Engineer: The target is L-threonylcarbamoyladenylate synthase from Bacteroidota, possibly just one domain of it: MTKTEAIQEAVQNLKSGNIILCPTDTIYGISCDATNEAAVQKIIDLKRRDQSKSFIILVNSDRMVNQCFKDIPEVVWDMIDLNDQPITIVMDDGQYVAKNVLNRDGSLGMRYIKNGAINEILKKHNKPIVSTSANFSGEPSPMSYDEINTELLDQLDFVFPNISEEEMSGKPSKIIQIRSNGEVKILRK

The starting design is a 66-residue minibinder: QPITPETFFGMVTTDDPEAQRLKNEALEAAARGEEPNLISEDKGLVEIIQMLFNLFVKLAERQANQ

This is the structural model for those sequences.
Amino acid sequence: MTKTEAIQEAVQNLKSGNIILCPTDTIYGISCDATNEAAVQKIIDLKRRDQSKSFIILVNSDRMVNQCFKDIPEVVWDMIDLNDQPITIVMDDGQYVAKNVLNRDGSLGMRYIKNGAINEILKKHNKPIVSTSANFSGEPSPMSYDEINTELLDQLDFVFPNISEEEMSGKPSKIIQIRSNGEVKILRK
Amino acid sequence: QPITPETFFGMVTTDDPEAQRLKNEALEAAARGEEPNLISEDKGLVEIIQMLFNLFVKLAERQANQ
């Protein structure tokens, strides 16, 4: 399967409300359309997820950021423009996405994508994409494609082939929280 | 309002004493116009504090050019 064909299949699955193994800027993850509550619920059920854990969304445009958050502190835009390393920014009062994507307090983590296969998927899908680690709850997060539990892969609607891993950092992103009042908090180093 | 080391790093909060120490080092270096000397066994923490310092410098430079 070529990269172009894999991207096309990923997008078809996302538009159909399916759940997939998806390339990212860090490591492969489980993904669906972030606006599709039923698709998100399929991921929750698959992972046997504790509802206290958050999802993140992947976005690739200022338009998507503005759809998902209303009162965006200026420093968020500065981070997007000036930082080239993967970073997840948790912001207050997520909107547009399905309710079951949000944290209990209504906050939502976001990672702005600038390149790679995931950027091409986002361009074609043109909506935010959920991302979460490719493991069952209680198992370690895989750091490479070959570490992913095949029992988990067998339950996905589409498994993106191992052809994009060299584009990835291979480690979890850093996470900061930026509150609407401007407060910046380090959540994951 | 002009961005200063005190206003920028004053927005950064943490429960981790090591992160607070490194943040204070970065604030002091920024106030002197110098690179911080961040030393910790927690390399991830050093990286994120360095990233915040670099962001401050870029913001301060942009403000100076306006």

How does it sit?

Analyst: Binder residues Met11 and Thr13 form backbone hydrogen bonds with Val184 on a target strand. Along the binder's third helix, Ile48 rests on the target's Lys174 and Ile186, Met51 on Asn83 and Ile87, and Leu55 on Asp78, Met79 and Leu82. Salt bridges include binder Glu47 to target Lys174 and binder Arg62 to target Asp78. Throughout, residues numbered 74 or higher are the target's, and lower ones are the binder's.

All structures and binding effects here are computed, and only experiments could confirm them. This design is the first baseline.

Engineer: What does V12A/G44Y/E47V/L59M do?

Analyst: Computed binding goes down sharply, and the variant has no reliable placement. Valine cannot keep Glu47's salt bridge to Lys174, and tyrosine may crowd the space Gly44 leaves near Lys174 and Lys189, but both explanations are inferences.

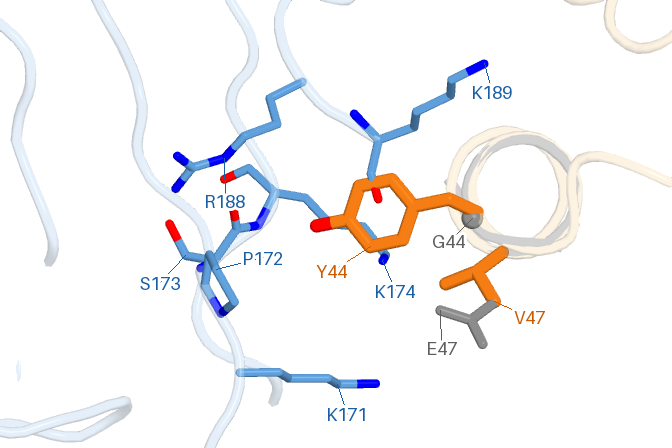
G44Y/E47V laid onto the baseline pose near target Lys174 and Lys189, with old side chains gray, new ones orange and target residues blue. Each close-up shows one of several predicted models, with close polar atoms joined by dashes; the text goes by what most predictions agree on, which may be fewer bonds.

Engineer: And M11Y/I48V/I49L/L59A?

Analyst: It is inferior by the score. Tyr11 keeps the backbone bond, Val48 still meets Lys174 and Ile186, and Leu49 settles against Ile186. Lys58 loses its hydrogen bond to the Leu82 backbone, but the contacts offer no clear cause.

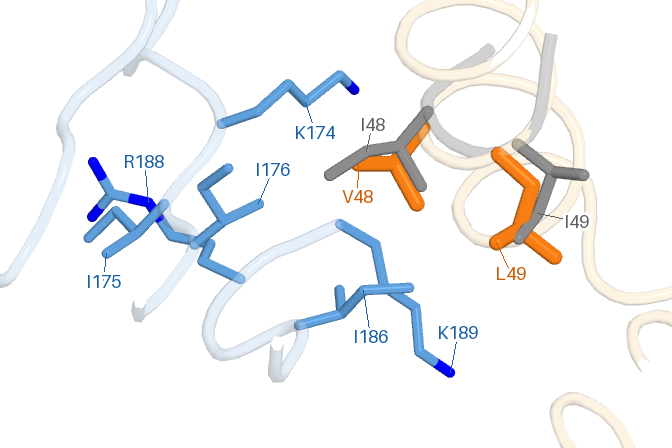
I48V/I49L with target Lys174, Ile176 and Ile186.

Engineer: What about M11R/G44D?

Analyst: Computed binding goes up a lot, and this becomes the baseline. Arg11 keeps the backbone bond to Val184, while Asp44 only grazes Lys174. Elsewhere, Thr13 adds a backbone bond to Ile186, Met51 reaches Met79 and Leu52 reaches Ile176. Closer strand pairing and more hydrophobic burial may explain the gain, though neither edit can be credited alone.

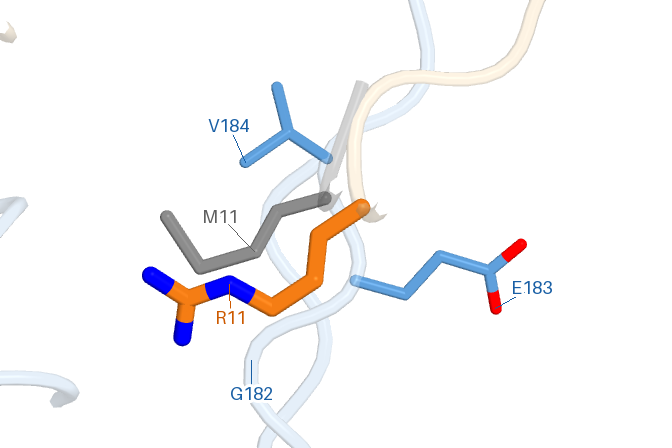
M11R beside target Gly182, Glu183 and Val184.

Engineer: How does L45I/E47Q/I48K/L52I fare?

Analyst: It is far inferior by the score. Gln47 keeps a hydrogen bond to Lys174 in place of the salt bridges to Lys171 and Lys174. Lys48 gives up isoleucine's packing on Lys174 and Ile186 and bonds to the Leu187 backbone. Removing an acid and adding a base probably suits this lysine-rich patch poorly.

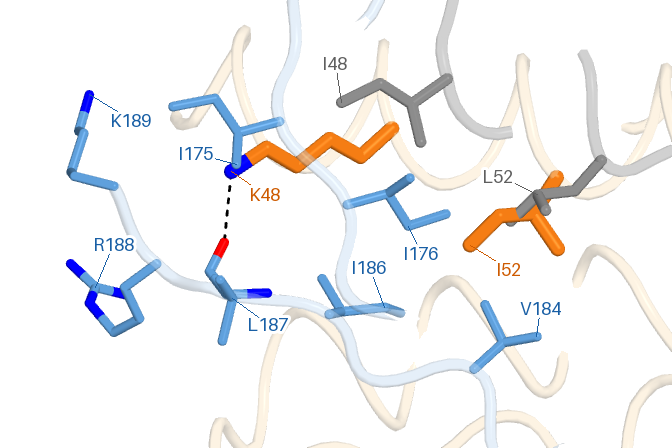
I48K/L52I with target Ile176, Ile186 and Leu187.

Engineer: Next is T14W/K58Y/L59H/R62I.

Analyst: Computed binding drops steeply, with no dependable pose. In the baseline, Lys58 and Arg62 both pair with Asp78. Removing those positive charges plausibly matters, although the bulky Trp14 or His59 could contribute.

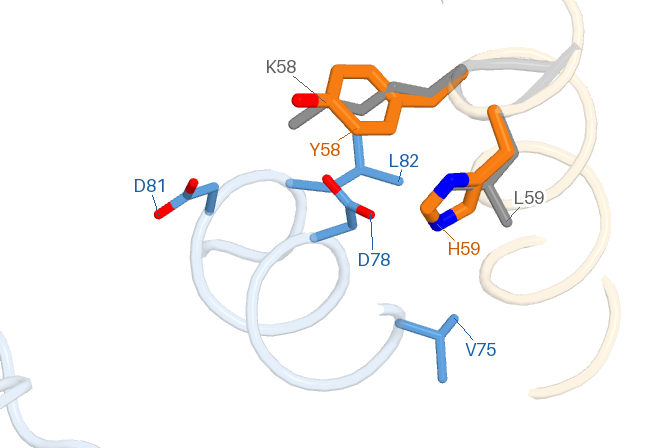
K58Y/L59H laid onto the baseline pose near target Asp78 and Leu82.

Engineer: What happens with T14Q/D44E?

Analyst: Computed binding stays about level, so the baseline stands. Gln14 leans on Ile186, and Glu44 merely brushes Lys174, Arg188 and Lys189. Thr13 loses its backbone bond to Ile186, so gains and losses may cancel.

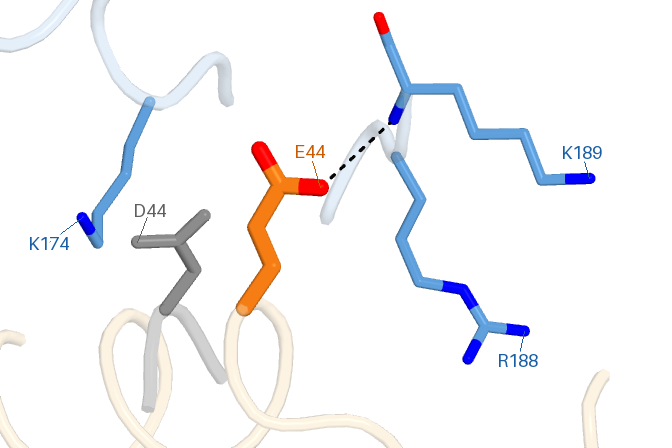
D44E near target Lys174, Arg188 and Lys189.

Engineer: And R11L/A19V/L52Y/L59F?

Analyst: This variant is much inferior by the score. Where Leu52 sits against Ile176 and Ile186, Tyr52 meets Met79 instead. The binder shifts, and Val12 and Thr13 lose their hold on Ile186. The ring may be too large for that spot, and Phe59's added contact with Leu82 does not rescue the variant.

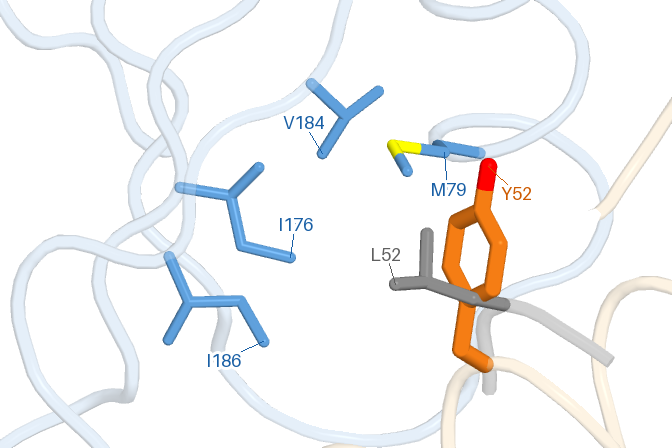
L52Y with target Met79, Ile176 and Ile186.

Engineer: What about T13N/L45A/L52E/L59G?

Analyst: Computed binding goes down heavily, and the binder adopts a different pose. Asn13 bonds to Asn181 and Gly182 instead of Val184 and Ile186, while Glu52 has no lasting contact. A charge is probably unwelcome on the hydrophobic surface Leu52 covers, and Gly59 may weaken the helix.

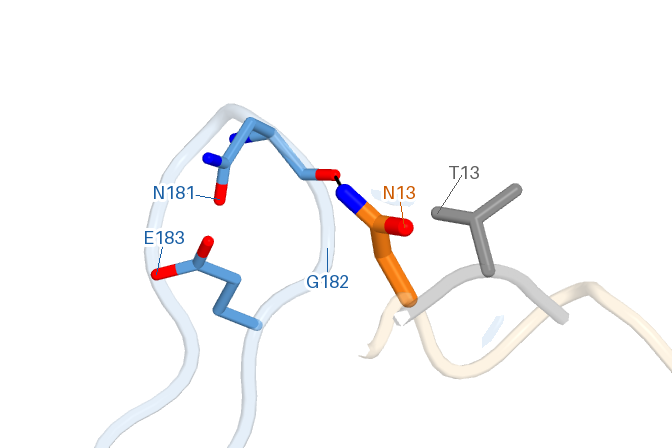
T13N near target Asn181, Gly182 and Glu183, with the old binder laid onto the new pose.

Engineer: How does D44G/L55F compare?

Analyst: It is superior by the score and becomes the baseline. Phe55 keeps leucine's contacts with Val75, Asp78 and Leu82 and adds Met79, so the ring may cover the target helix more fully. The pose shifts: Asp42 pairs with Lys189, while Thr13's bond to Ile186 goes. The restored Gly44 hardly touches the target, but the edits' effects cannot be separated.

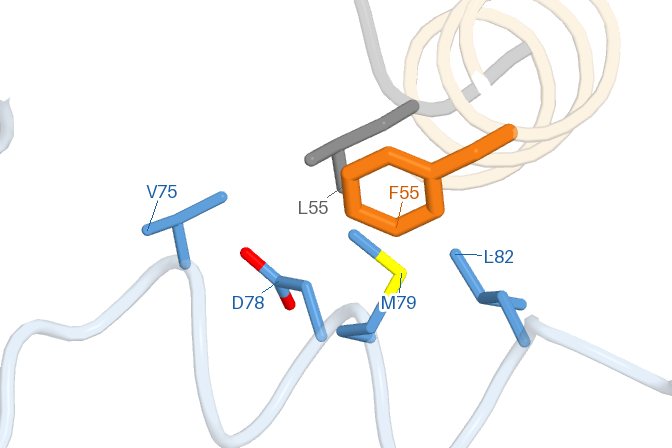
L55F against target Val75, Asp78, Met79 and Leu82.

Engineer: Next is R11V/G44Q/M51Y/F55V.

Analyst: Computed binding falls a long way. Val55 loses the ring's contacts with Val75 and Asp78, and Val11 keeps the backbone bond to Val184 without packing there. Tyr51 gains neighbors, including Met79 and Ile176, but the binder shifts and Asp42 and Leu45 leave Lys189. Valine may be too short to span the target helix.

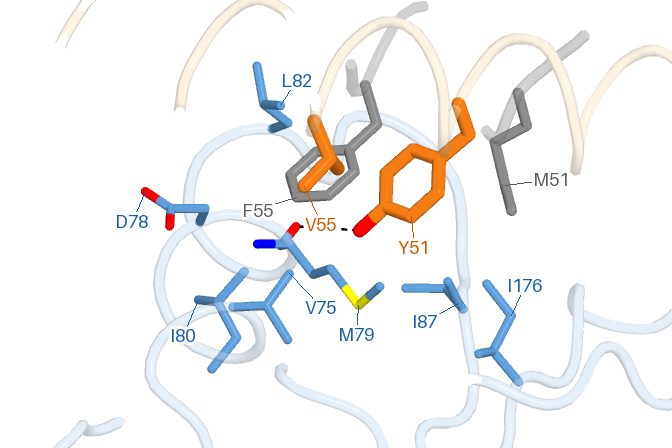
M51Y/F55V with target Val75, Met79, Leu82 and Ile87.

Engineer: What does N24D/M51T do?

Analyst: Computed binding goes down. Met51 lies on Asn83 and Ile87, whereas the shorter Thr51 only skims Asn83. Residue 24 has no persistent target contact in either form, so lost reach at 51 is the likelier cause in this pose.

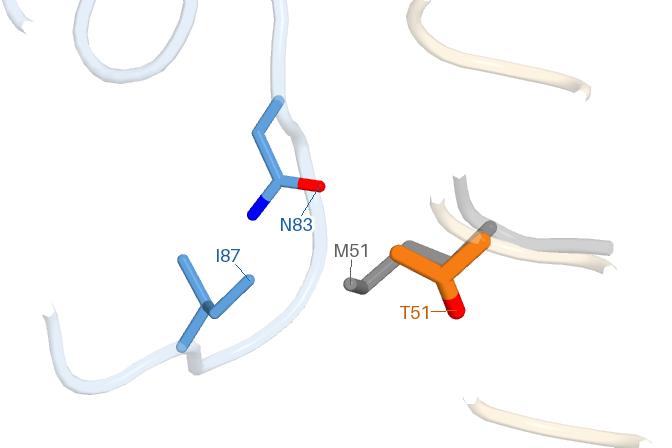
M51T near target Asn83 and Ile87.

Engineer: And R11A/V12E/D15N/I48V?

Analyst: By the score it is far inferior. Ala11 loses contact with Val184, Glu12 gives up valine's packing on Val184 and Ile186, and Thr13 loses its hydrogen bond to Glu183. Val48 keeps the same partners as isoleucine, which points to a loosened grip on the strand.

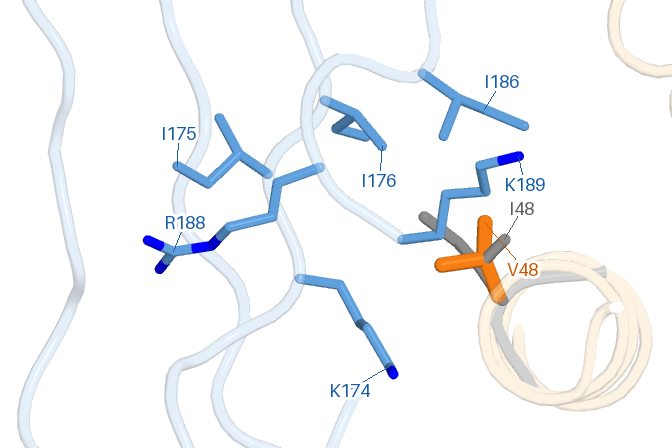
I48V with target Lys174, Ile186 and Lys189.

Engineer: What about D15E/E47K/I48T/R62Y?

Analyst: Computed binding goes down markedly. Lys47 removes the salt bridges to Lys171 and Lys174 and puts a like charge beside them. Tyr62 loses arginine's pairing with Asp78 and Asp81, and the smaller, polar Thr48 scarcely reaches Lys174 and Ile186. Any of these could contribute.

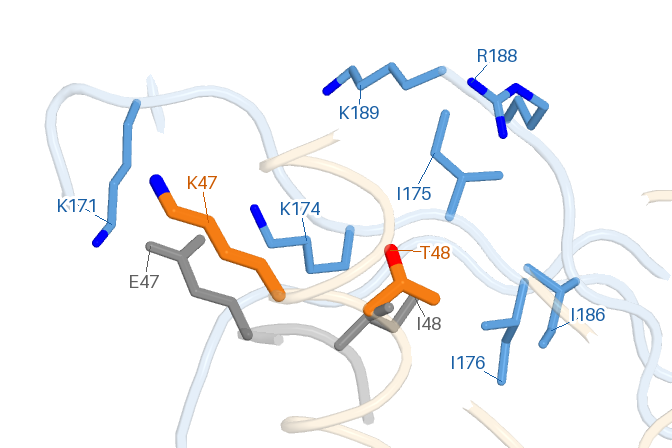
E47K/I48T near target Lys171, Lys174 and Ile186.

Engineer: How does I3V/M51T fare?

Analyst: It is inferior by the score. Thr51 touches Lys174 instead of Asn83 and Ile87, and Asp42 and Leu45 stop packing on Lys189. Residue 3 has no stable contact either way, again suggesting that threonine is a poor substitute for Met51 in this baseline.

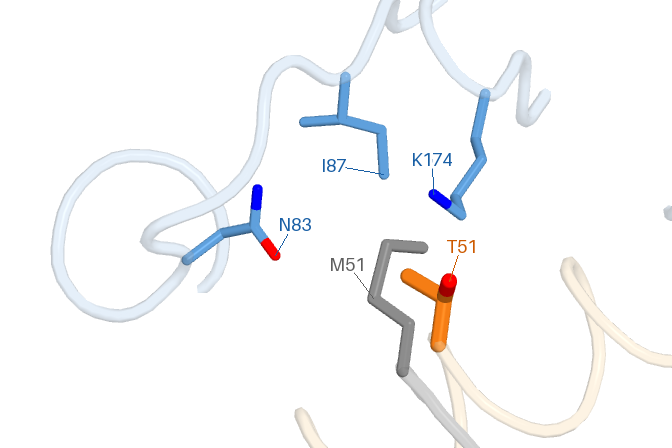
M51T with target Asn83, Ile87 and Lys174.

Engineer: Next is F55Y/K58Q.

Analyst: Computed binding drops substantially. The pose shifts, and Tyr55 retains only Val75 among phenylalanine's partners. Gln58 loses lysine's salt bridge to Asp84 and its hold on Leu82. The added hydroxyl, the lost charge or both could be responsible.

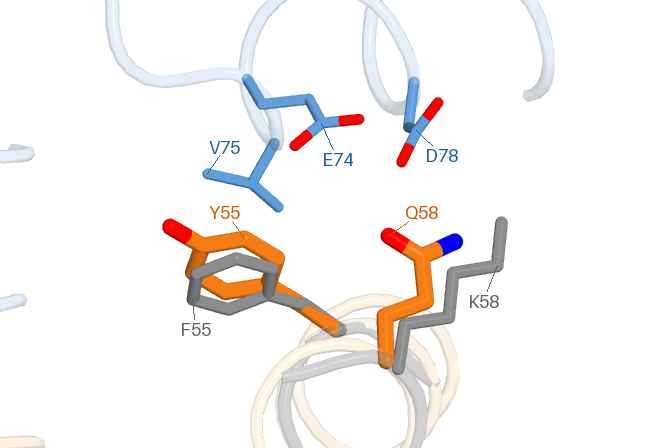
F55Y/K58Q near target Glu74, Val75 and Asp78, with the old binder laid onto the new pose.

Engineer: What happens with T13V/V46A/M51T/F55R?

Analyst: Computed binding goes up, making this the baseline. The binder shifts, and Arg55 lies along Val75 while forming salt bridges with Glu74 and Asp78. Thr51 now packs on Asp78 and Met79 and hydrogen-bonds to Asn83. Val13, a good strand former, pairs with the backbones of Val184 and Ile186, while Ala46 stays off the interface. Threonine at 51 may work here because the shift gives it new partners, but no edit is isolated.

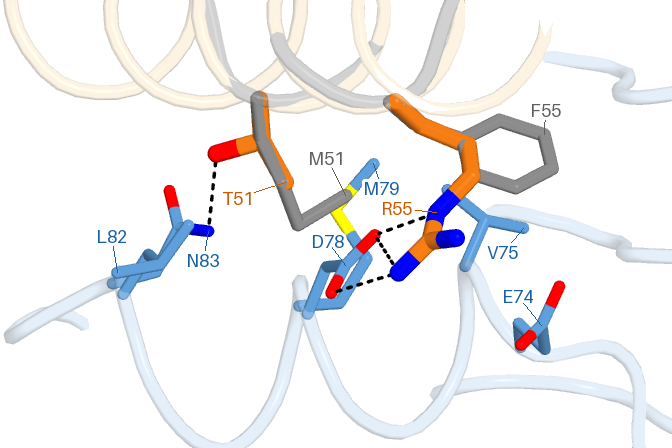
M51T/F55R with target Glu74, Asp78, Met79 and Asn83, with the old binder laid onto the new pose.

Engineer: And V13Q/T14V?

Analyst: Computed binding is essentially unchanged, and the baseline stays. Gln13 keeps the backbone bonds and adds contact with Lys185, while Val14 rests on Ile186. The pairing uses main-chain atoms, which may explain why either side chain serves at 13.

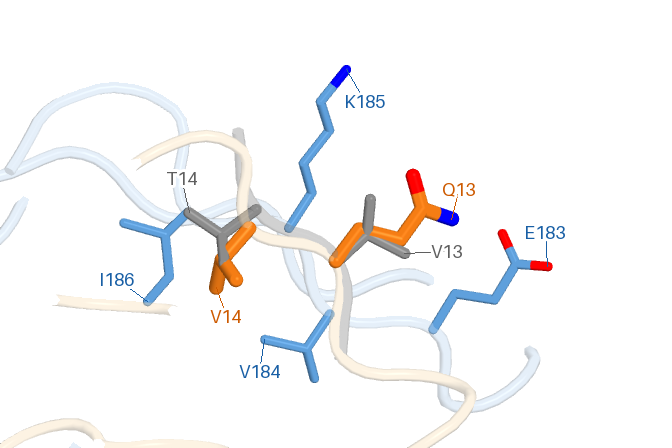
V13Q/T14V along target Glu183, Val184, Lys185 and Ile186.

Engineer: Which design is best overall?

Analyst: The one from T13V/V46A/M51T/F55R, which also carries the earlier M11R: QPITPETFFGRVVTDDPEAQRLKNEALEAAARGEEPNLISEDKGLAEIIQTLFNRFVKLAERQANQ

Its predicted binding is far above the start's, and its modelled interface is confident.

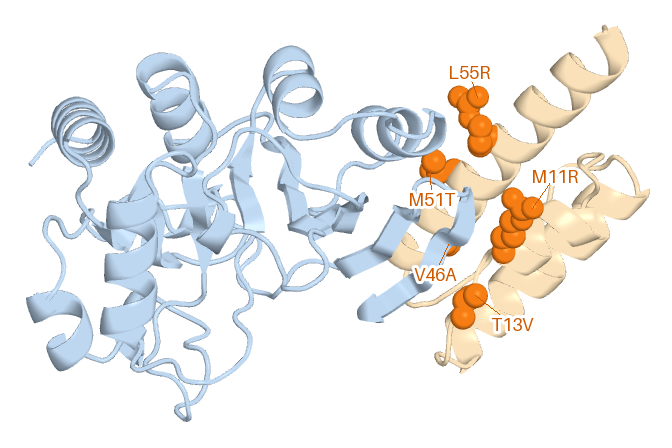
The final complex, with the target pale blue, the binder pale orange and side chains that differ from the start as orange spheres.

Engineer: So what does this target want from a binder?

Analyst: The predictions favor backbone pairing from binder positions 11 and 13 to the target's Val184 and Ile186, with arginine at 11 and valine, glutamine or threonine at 13. They favor aliphatic side chains at 48 and 52, where Ile48 and Leu52 together cover Met79, Ile87, Ile176 and Val184.

Against the target helix, they favor either Phe55 with Met51 or, better in its combination, Arg55 with Thr51. Arg55 and Arg62 complement the acidic Glu74 and Asp78, while Asp42 complements Lys174. Glu47 serves the lysine patch in earlier poses, but finishes near the like-charged Asp84.

The predictions disfavor charge at 48 or 52, tyrosine at 52 or 55, valine at 55, and removing the positive charges at 58 and 62. Those warnings come from combined edits, so they are leads rather than rules for single residues.